Biochemist: The target is the bacterial small ribosomal subunit protein bS20. The site is a helical surface where nonpolar side chains lie among lysines and serines. How does a nanobody cover the greasy parts while accommodating their polar neighbors?

Target: MAHHKSAIKRIRTSEAARLRNRNNRSRMKTALKKWRDLIEEGKLEEAKLAFPKLMSHIMSLPAKGTLKKQTASRKISRLAVELQKAFASAQSQPTA

Starting nanobody, numbered sequentially: EVQLVESGGGLVQAGGSLRLSCVASGIISNLDHMAWYRQPPGNERDWVATIILVFTFYADSVKGRFTVSRDNAKNTLYLQMNSLEPEDTATYYCWDMERDIWGQGTLVTVSS

Predicted complex (target, then binder):
């Protein structure tokens, strides 16, 4: 039994999901920039401590339709490489 | 084609230790992006630990007690579980994050 009100409710839910995905993508870009800023500022331990929350955020996006699961996994892999290279560079220039 | 097989589960007393293994078979190039999850009876899968390149990360509930590691030469992922508690009772799964492949799981039961 299809009702006009049921169809309207689904349309509103779909529009809310699209807005939420746009906001999620923007929040992800902001979180990525803040994380990369930590690396550029040499705050490598802070970047490492923040990485699990960043991973959790990125891995939640496929269920929300914002990213494909394999795309999220590759993004995390590239970020881990960035962090690893930053630690390696700091190790070659230690003052303590 | 690529399969993950967990082993090492079993019955253990509270305070005991177990080491789980996850062997990757088939055509595989590395275990660079791997994770452990667990599913307690009647509940959903919960994250336990992740190993990505040289970094390891742990859920708060297992920090200091569990250690994830891998041996790429043997295509094996390990989870060393120490100071086990009854709350650790679950089926443990390994996950290849890059290929999105799960193992079938190995049951760990911790009795008090």
């Amino acid at each position: 039994m299809a009702h006009h009100k049921s169809a309207i409710k689904r349309i509103r839910t779909s529009e809310a999901a699209r807005l939420r995905n746009r906001n999620n993508r923007s929040r992800m870009k902001t979180a990525l920039k803040k994380w990369r800023d930590l690396i550029e500022e040499g705050k490598l331990e802070e970047a490492k401590l923040a990485f699990p929350k960043l991973m959790s955020h990125i891995m939640s996006l496929p269920a929300k339709g914002t990213l494909k699961k394999q795309t999220a996994s590759r993004k995390i892999s590239r970020l881990a490489v960035e962090l690893q290279k930053a630690f390696a560079s700091a190790q070659s220039q230690p003052t303590a | 084609e690529v399969q993950l097989v967990e082993s090492g589960g079993g019955l253990v007393q509270a305070g005991g230790s177990l080491r789980l293994s996850c062997v990757a078979s088939g055509i595989i190039s590395n275990l660079d992006h791997m994770a452990w999850y667990r599913q307690p009876p009647g509940n959903e899968r919960d994250w336990v630990a992740t190993i990505i390149l040289v970094f390891t990360f742990y859920a708060d509930s297992v920090k200091g007690r569990f250690t994830v590691s891998r041996d790429n030469a043997k295509n094996t992922l390990y989870l060393q579980m120490n100071s086990l508690e009854p709350e650790d009772t679950a089926t443990y799964y390994c996950w290849d994050m890059e290929r999105d492949i799960w193992g079938q799981g190995t049951l760990v039961t911790v009795s008090s």

Structural biologist: We can compare edits against the parent sequence, meaning the best design so far. All structures and binding changes here are computed predictions, not measurements.

Biochemist: In the binder's CDR2, Ile52 rests on target Ala80 and Leu53 on target Val81. Can I52M with L53S be regarded as beneficial?

Structural biologist: No, the pair is predicted to be detrimental. No reliable binding geometry emerges. Losing branched hydrophobic side chains may loosen the fit, but neither edit can be blamed individually.

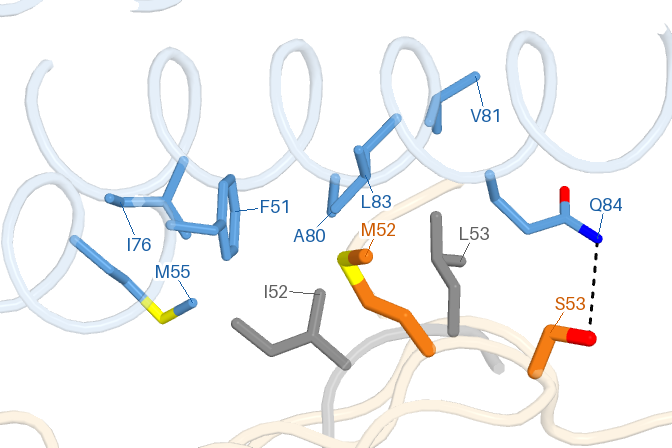
I52M and L53S near target Ala80 and Val81, with old side chains gray, new ones orange and target residues blue. Each close-up shows one of several predicted models, with close polar atoms joined by dashes; the text goes by what most predictions agree on, which may be fewer bonds.

Biochemist: Does I52W alone, over target Ala80, make the binder stickier?

Structural biologist: No, less sticky in the prediction, and its placement becomes uncertain. An indole is probably too bulky there.

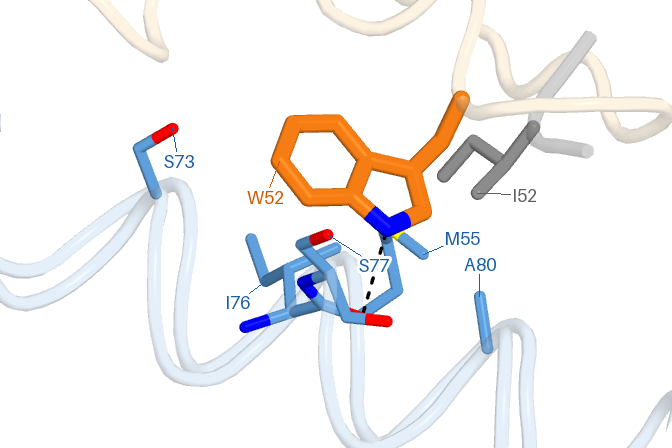
I52W with target Ile76, Ser77 and Ala80.

Biochemist: Val54 in CDR2 only grazes target Gln84. Is V54S worth pursuing?

Structural biologist: Not for binding, which is predicted to be about unchanged. Serine hydrogen-bonds to Gln84, perhaps merely replacing bonds to water. Valine stays.

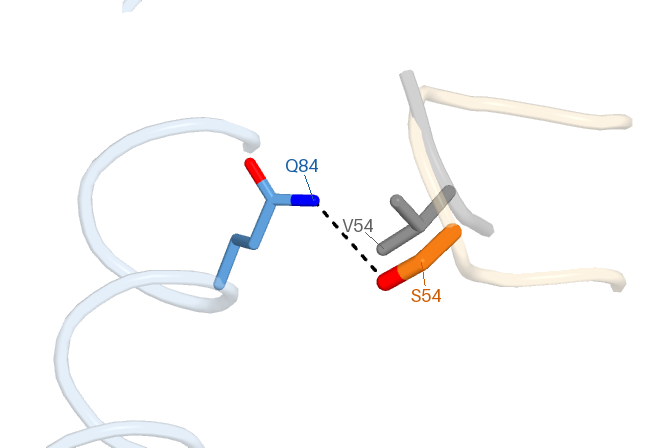
V54S beside target Gln84.

Biochemist: CDR2's Phe55 contacts target Lys48, Leu83, Gln84 and Phe87, while Phe57 covers target Phe51, Pro52 and Met55. Is binding impaired by F55V with F57V?

Structural biologist: Yes, predicted binding is impaired, with no dependable pose. Two valines probably cannot cover the nonpolar surface that the rings span.

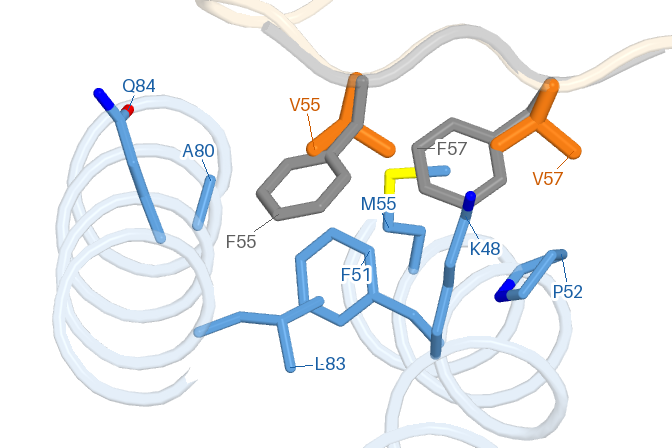
F55V and F57V, laid onto the earlier pose, near target Phe51, Met55 and Leu83.

Biochemist: Arg99 in CDR3 has no consistent target contact. Is R99Q beneficial?

Structural biologist: No, it is predicted to be inconsequential. Glutamine finds no lasting partner either, so this charge seems to matter little.

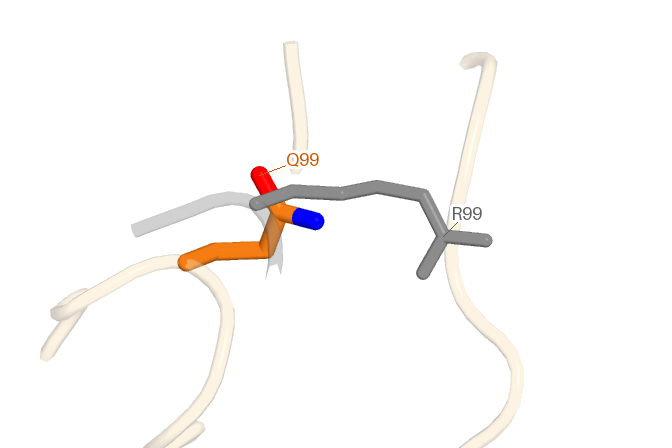
R99Q, with no target residue close enough to draw.

Biochemist: Back at Val54, on the edge of target Gln84, does V54Y make the binder stickier?

Structural biologist: No, it is modelled as less sticky, without a convincing pose. Since valine and serine both fit, size is the likely trouble.

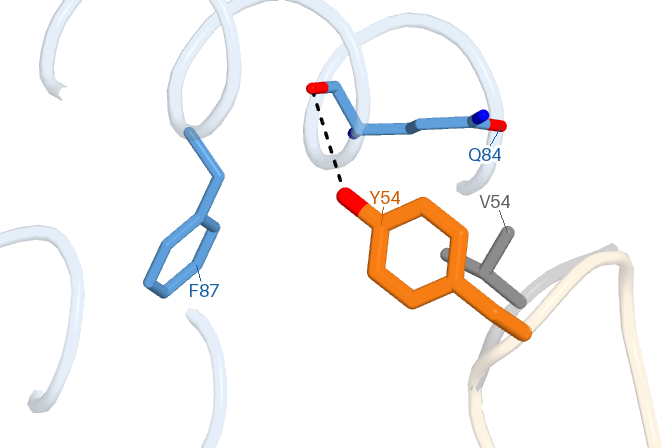
V54Y near target Gln84 and Phe87.

Biochemist: Leu53 touches target Val81, and CDR3's Met97 makes a backbone hydrogen bond to target Ser73. Is L53M with M97Y worth pursuing?

Structural biologist: No, it is expected to bind worse. The complex is too uncertain to show whether the changed shape at 53 or the ring at 97 is responsible.

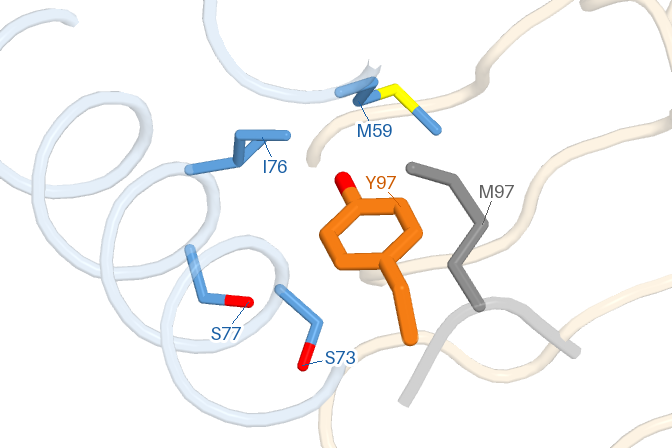
M97Y among target Met59, Ser73, Ile76 and Ser77.

Biochemist: Trp95 in CDR3 lies against target Met59. Is binding impaired by W95Y?

Structural biologist: No, predicted binding is preserved. Tyrosine hydrogen-bonds to target Ser73, and binder Val54 gains a backbone hydrogen bond to target Gln84. These may offset the lost methionine contact, but without a net gain, tryptophan stays.

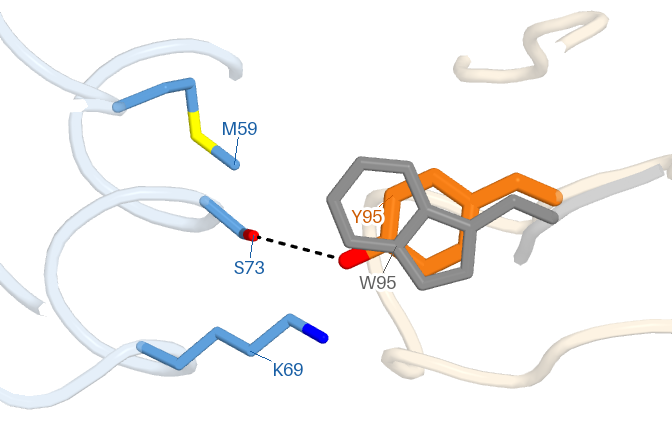
W95Y with target Met59, Lys69 and Ser73.

Biochemist: Phe57 sits on target Phe51, Pro52 and Met55. Can F57Y be considered beneficial?

Structural biologist: No, the prediction makes it detrimental, and the binder has no clear placement. The added hydroxyl may crowd this nonpolar patch or be buried without a partner.

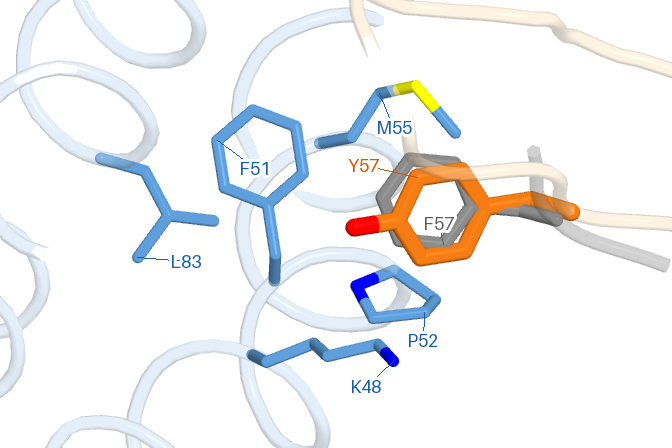
F57Y near target Phe51, Pro52 and Met55.

Biochemist: His33 in CDR1 touches and hydrogen-bonds to target Ser77, while Leu53 meets target Val81. Does H33F with L53G make the binder stickier?

Structural biologist: No, less sticky by prediction, with no trustworthy geometry. Phenylalanine cannot make histidine's hydrogen bond and glycine has no side chain to pack, so either could contribute.

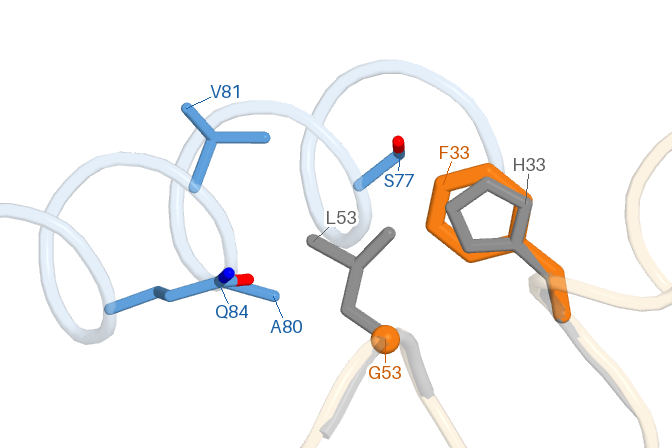
H33F and L53G, laid onto the earlier pose, near target Ser77 and Val81.

Biochemist: Is H33Y alone, replacing that histidine against target Ser77, worth pursuing?

Structural biologist: No, it is predicted to bind worse, and the pose is again uncertain. Tyrosine can hydrogen-bond, but its larger ring may not fit against the helix.

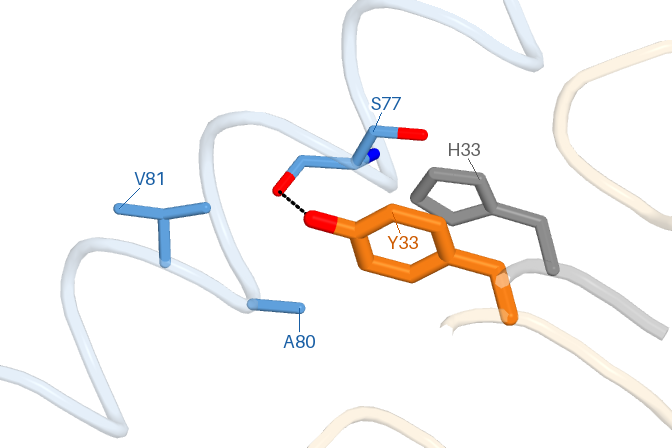
H33Y with target Ser77, Ala80 and Val81.

Biochemist: Is binding impaired by H33M, at the same contact with target Ser77?

Structural biologist: Not at all; predicted binding is enhanced. Methionine gives up the hydrogen bond but nestles against target Ser73, Ile76 and Ser77. A flexible chain probably follows the surface better than a ring. H33M joins the parent sequence.

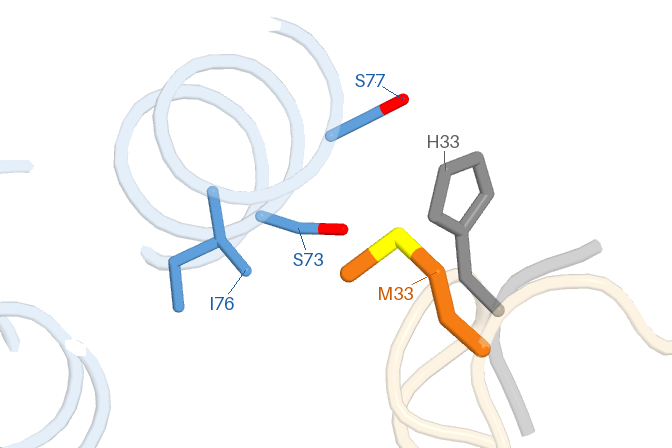
H33M with target Ser73, Ile76 and Ser77.

Biochemist: Asp100 in CDR3 rests against target Lys69 and forms a salt bridge with it. Is D100Y beneficial?

Structural biologist: Yes, it is computed to be beneficial, and it is carried forward. Tyrosine still contacts Lys69. A ring lying along lysine's hydrocarbon stem may be worth more than an ion pair competing with water.

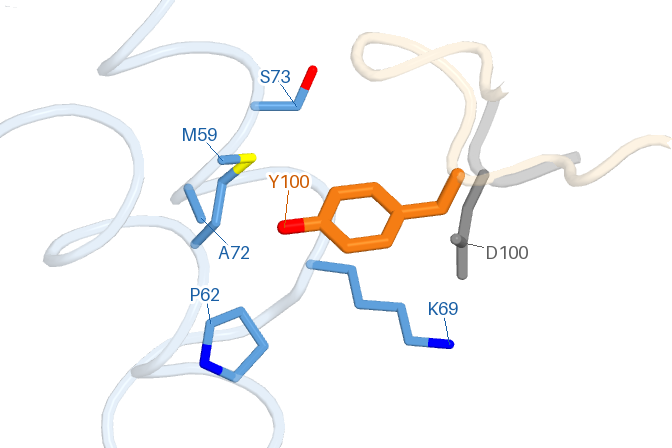
D100Y near target Met59, Pro62 and Lys69.

Biochemist: Asn30 in CDR1 has no stable target contact. Met97 now touches target Met59 and Ile76, keeping its backbone bond to Ser73. Does N30S with M97R make the binder stickier?

Structural biologist: No, the model has it less sticky. Ser30 also lacks a steady partner, and Arg97 retains only Met59. Binder Tyr100 gains target Met59, but binder Met33 loses target Ile76. Uncovering Ile76 and losing the Ser73 bond may explain the decline, though the edits aren't separated.

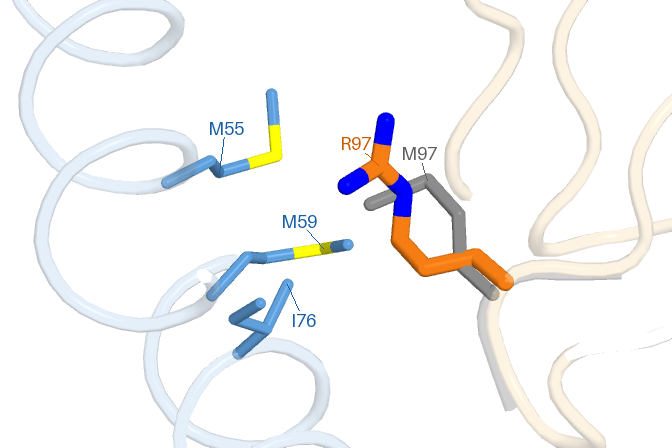
M97R with target Met55, Met59 and Ile76.

Biochemist: Ile52 currently contacts target Phe51 and Ala80, and Tyr100 contacts target Lys69. Is I52T with Y100K worth pursuing?

Structural biologist: No, it is predicted to bind far worse, with no credible pose. Threonine brings polarity to a greasy spot, and lysine puts a positive charge beside Lys69. Either or both could be costly.

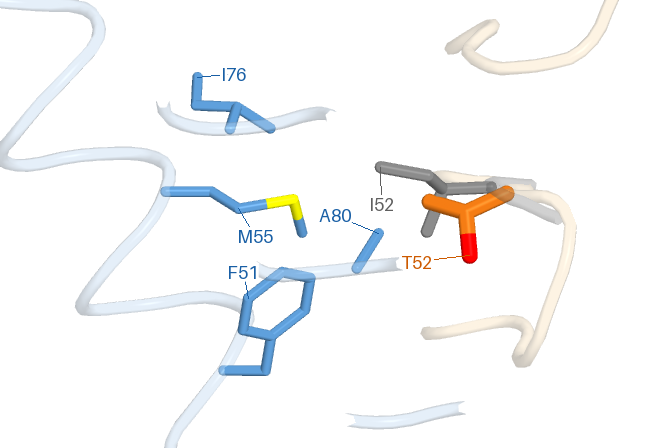
I52T, laid onto the earlier pose, near target Phe51, Ile76 and Ala80.

Biochemist: Met33 lies on target Ile76 and Ser77, and Met97 engages target Met59, Ile76 and Ser73. Is binding impaired by M33D with M97R?

Structural biologist: Not at all; the prediction improves, and both edits enter the parent sequence. Asp33 only brushes Ile76, while Arg97 lies across Met59, Ser73 and Ile76. Binder Tyr100 gains target Met59, and binder Ile52 loses target Phe51. Since M97R fares worse alongside N30S, context seems to matter. The shorter aspartate may give arginine room or balance its charge, but neither edit earns the credit alone.

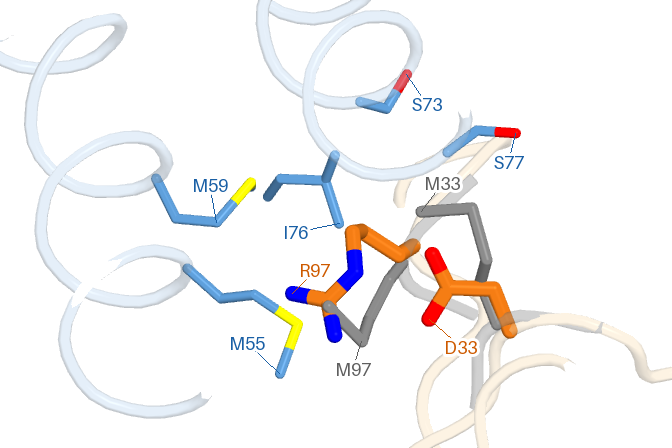
M97R and M33D with target Met59, Ser73, Ile76 and Ser77.

Biochemist: Trp95 still meets target Met59. Can W95T be regarded as beneficial?

Structural biologist: No, it is predicted to be strongly detrimental. Threonine makes no lasting target contact, and binder Tyr100 shifts from target Met59 to Ser73. Given tyrosine's earlier tolerance at 95, a large aromatic there probably both meets the target and supports the loop.

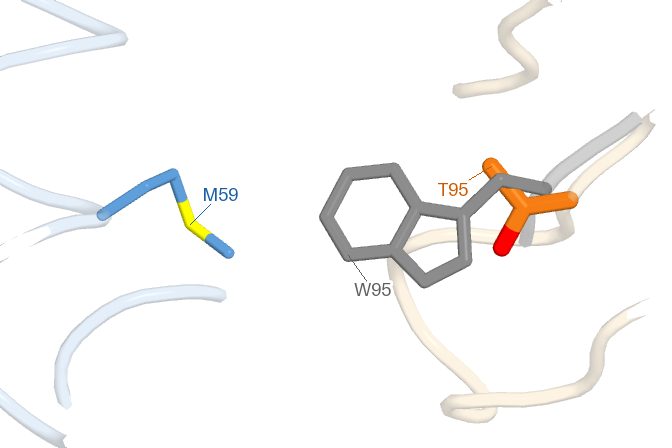
W95T near target Met59.

Biochemist: Which design is best overall?

Structural biologist: The one carrying H33D, M97R and D100Y. Its predicted binding is far better than the starting design's, and its interface is modelled with confidence.

Final sequence: EVQLVESGGGLVQAGGSLRLSCVASGIISNLDDMAWYRQPPGNERDWVATIILVFTFYADSVKGRFTVSRDNAKNTLYLQMNSLEPEDTATYYCWDRERYIWGQGTLVTVSS

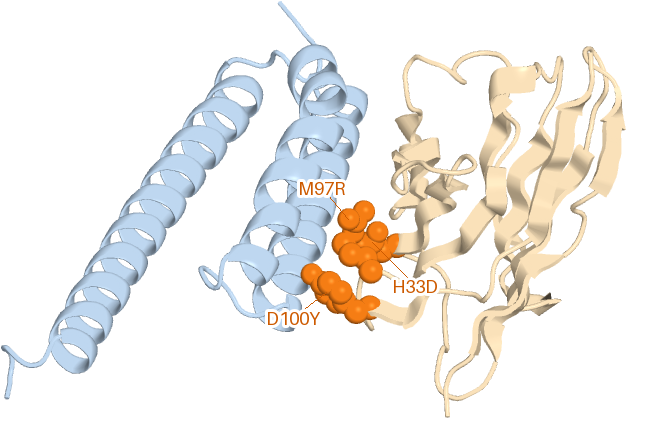
The whole final complex, with the target pale blue, the binder pale orange and side chains that differ from the start as orange spheres.

Biochemist: So what does this target want from a binder?

Structural biologist: The predictions favor keeping CDR2 hydrophobic. Ile52 and Leu53 cover target Ala80 and Val81, Phe55 lies against target Leu83 and Phe87, and Phe57 spans target Phe51, Pro52 and Met55. Position 54 suits a small side chain beside target Gln84.

In CDR3, they favor a large aromatic at 95, near target Met59, and tyrosine at 100 against target Lys69. Position 97 suits a long chain reaching target Met59 and Ile76: methionine when binder residue 33 is also methionine or, better, arginine paired with Asp33.

They disfavor tyrosine at 33, 54 or 57, tryptophan at 52, threonine at 95, and shrinking both phenylalanines together. Extra hydrogen bonds alone bring no predicted gain in these trials, so close packing appears to be the better guide.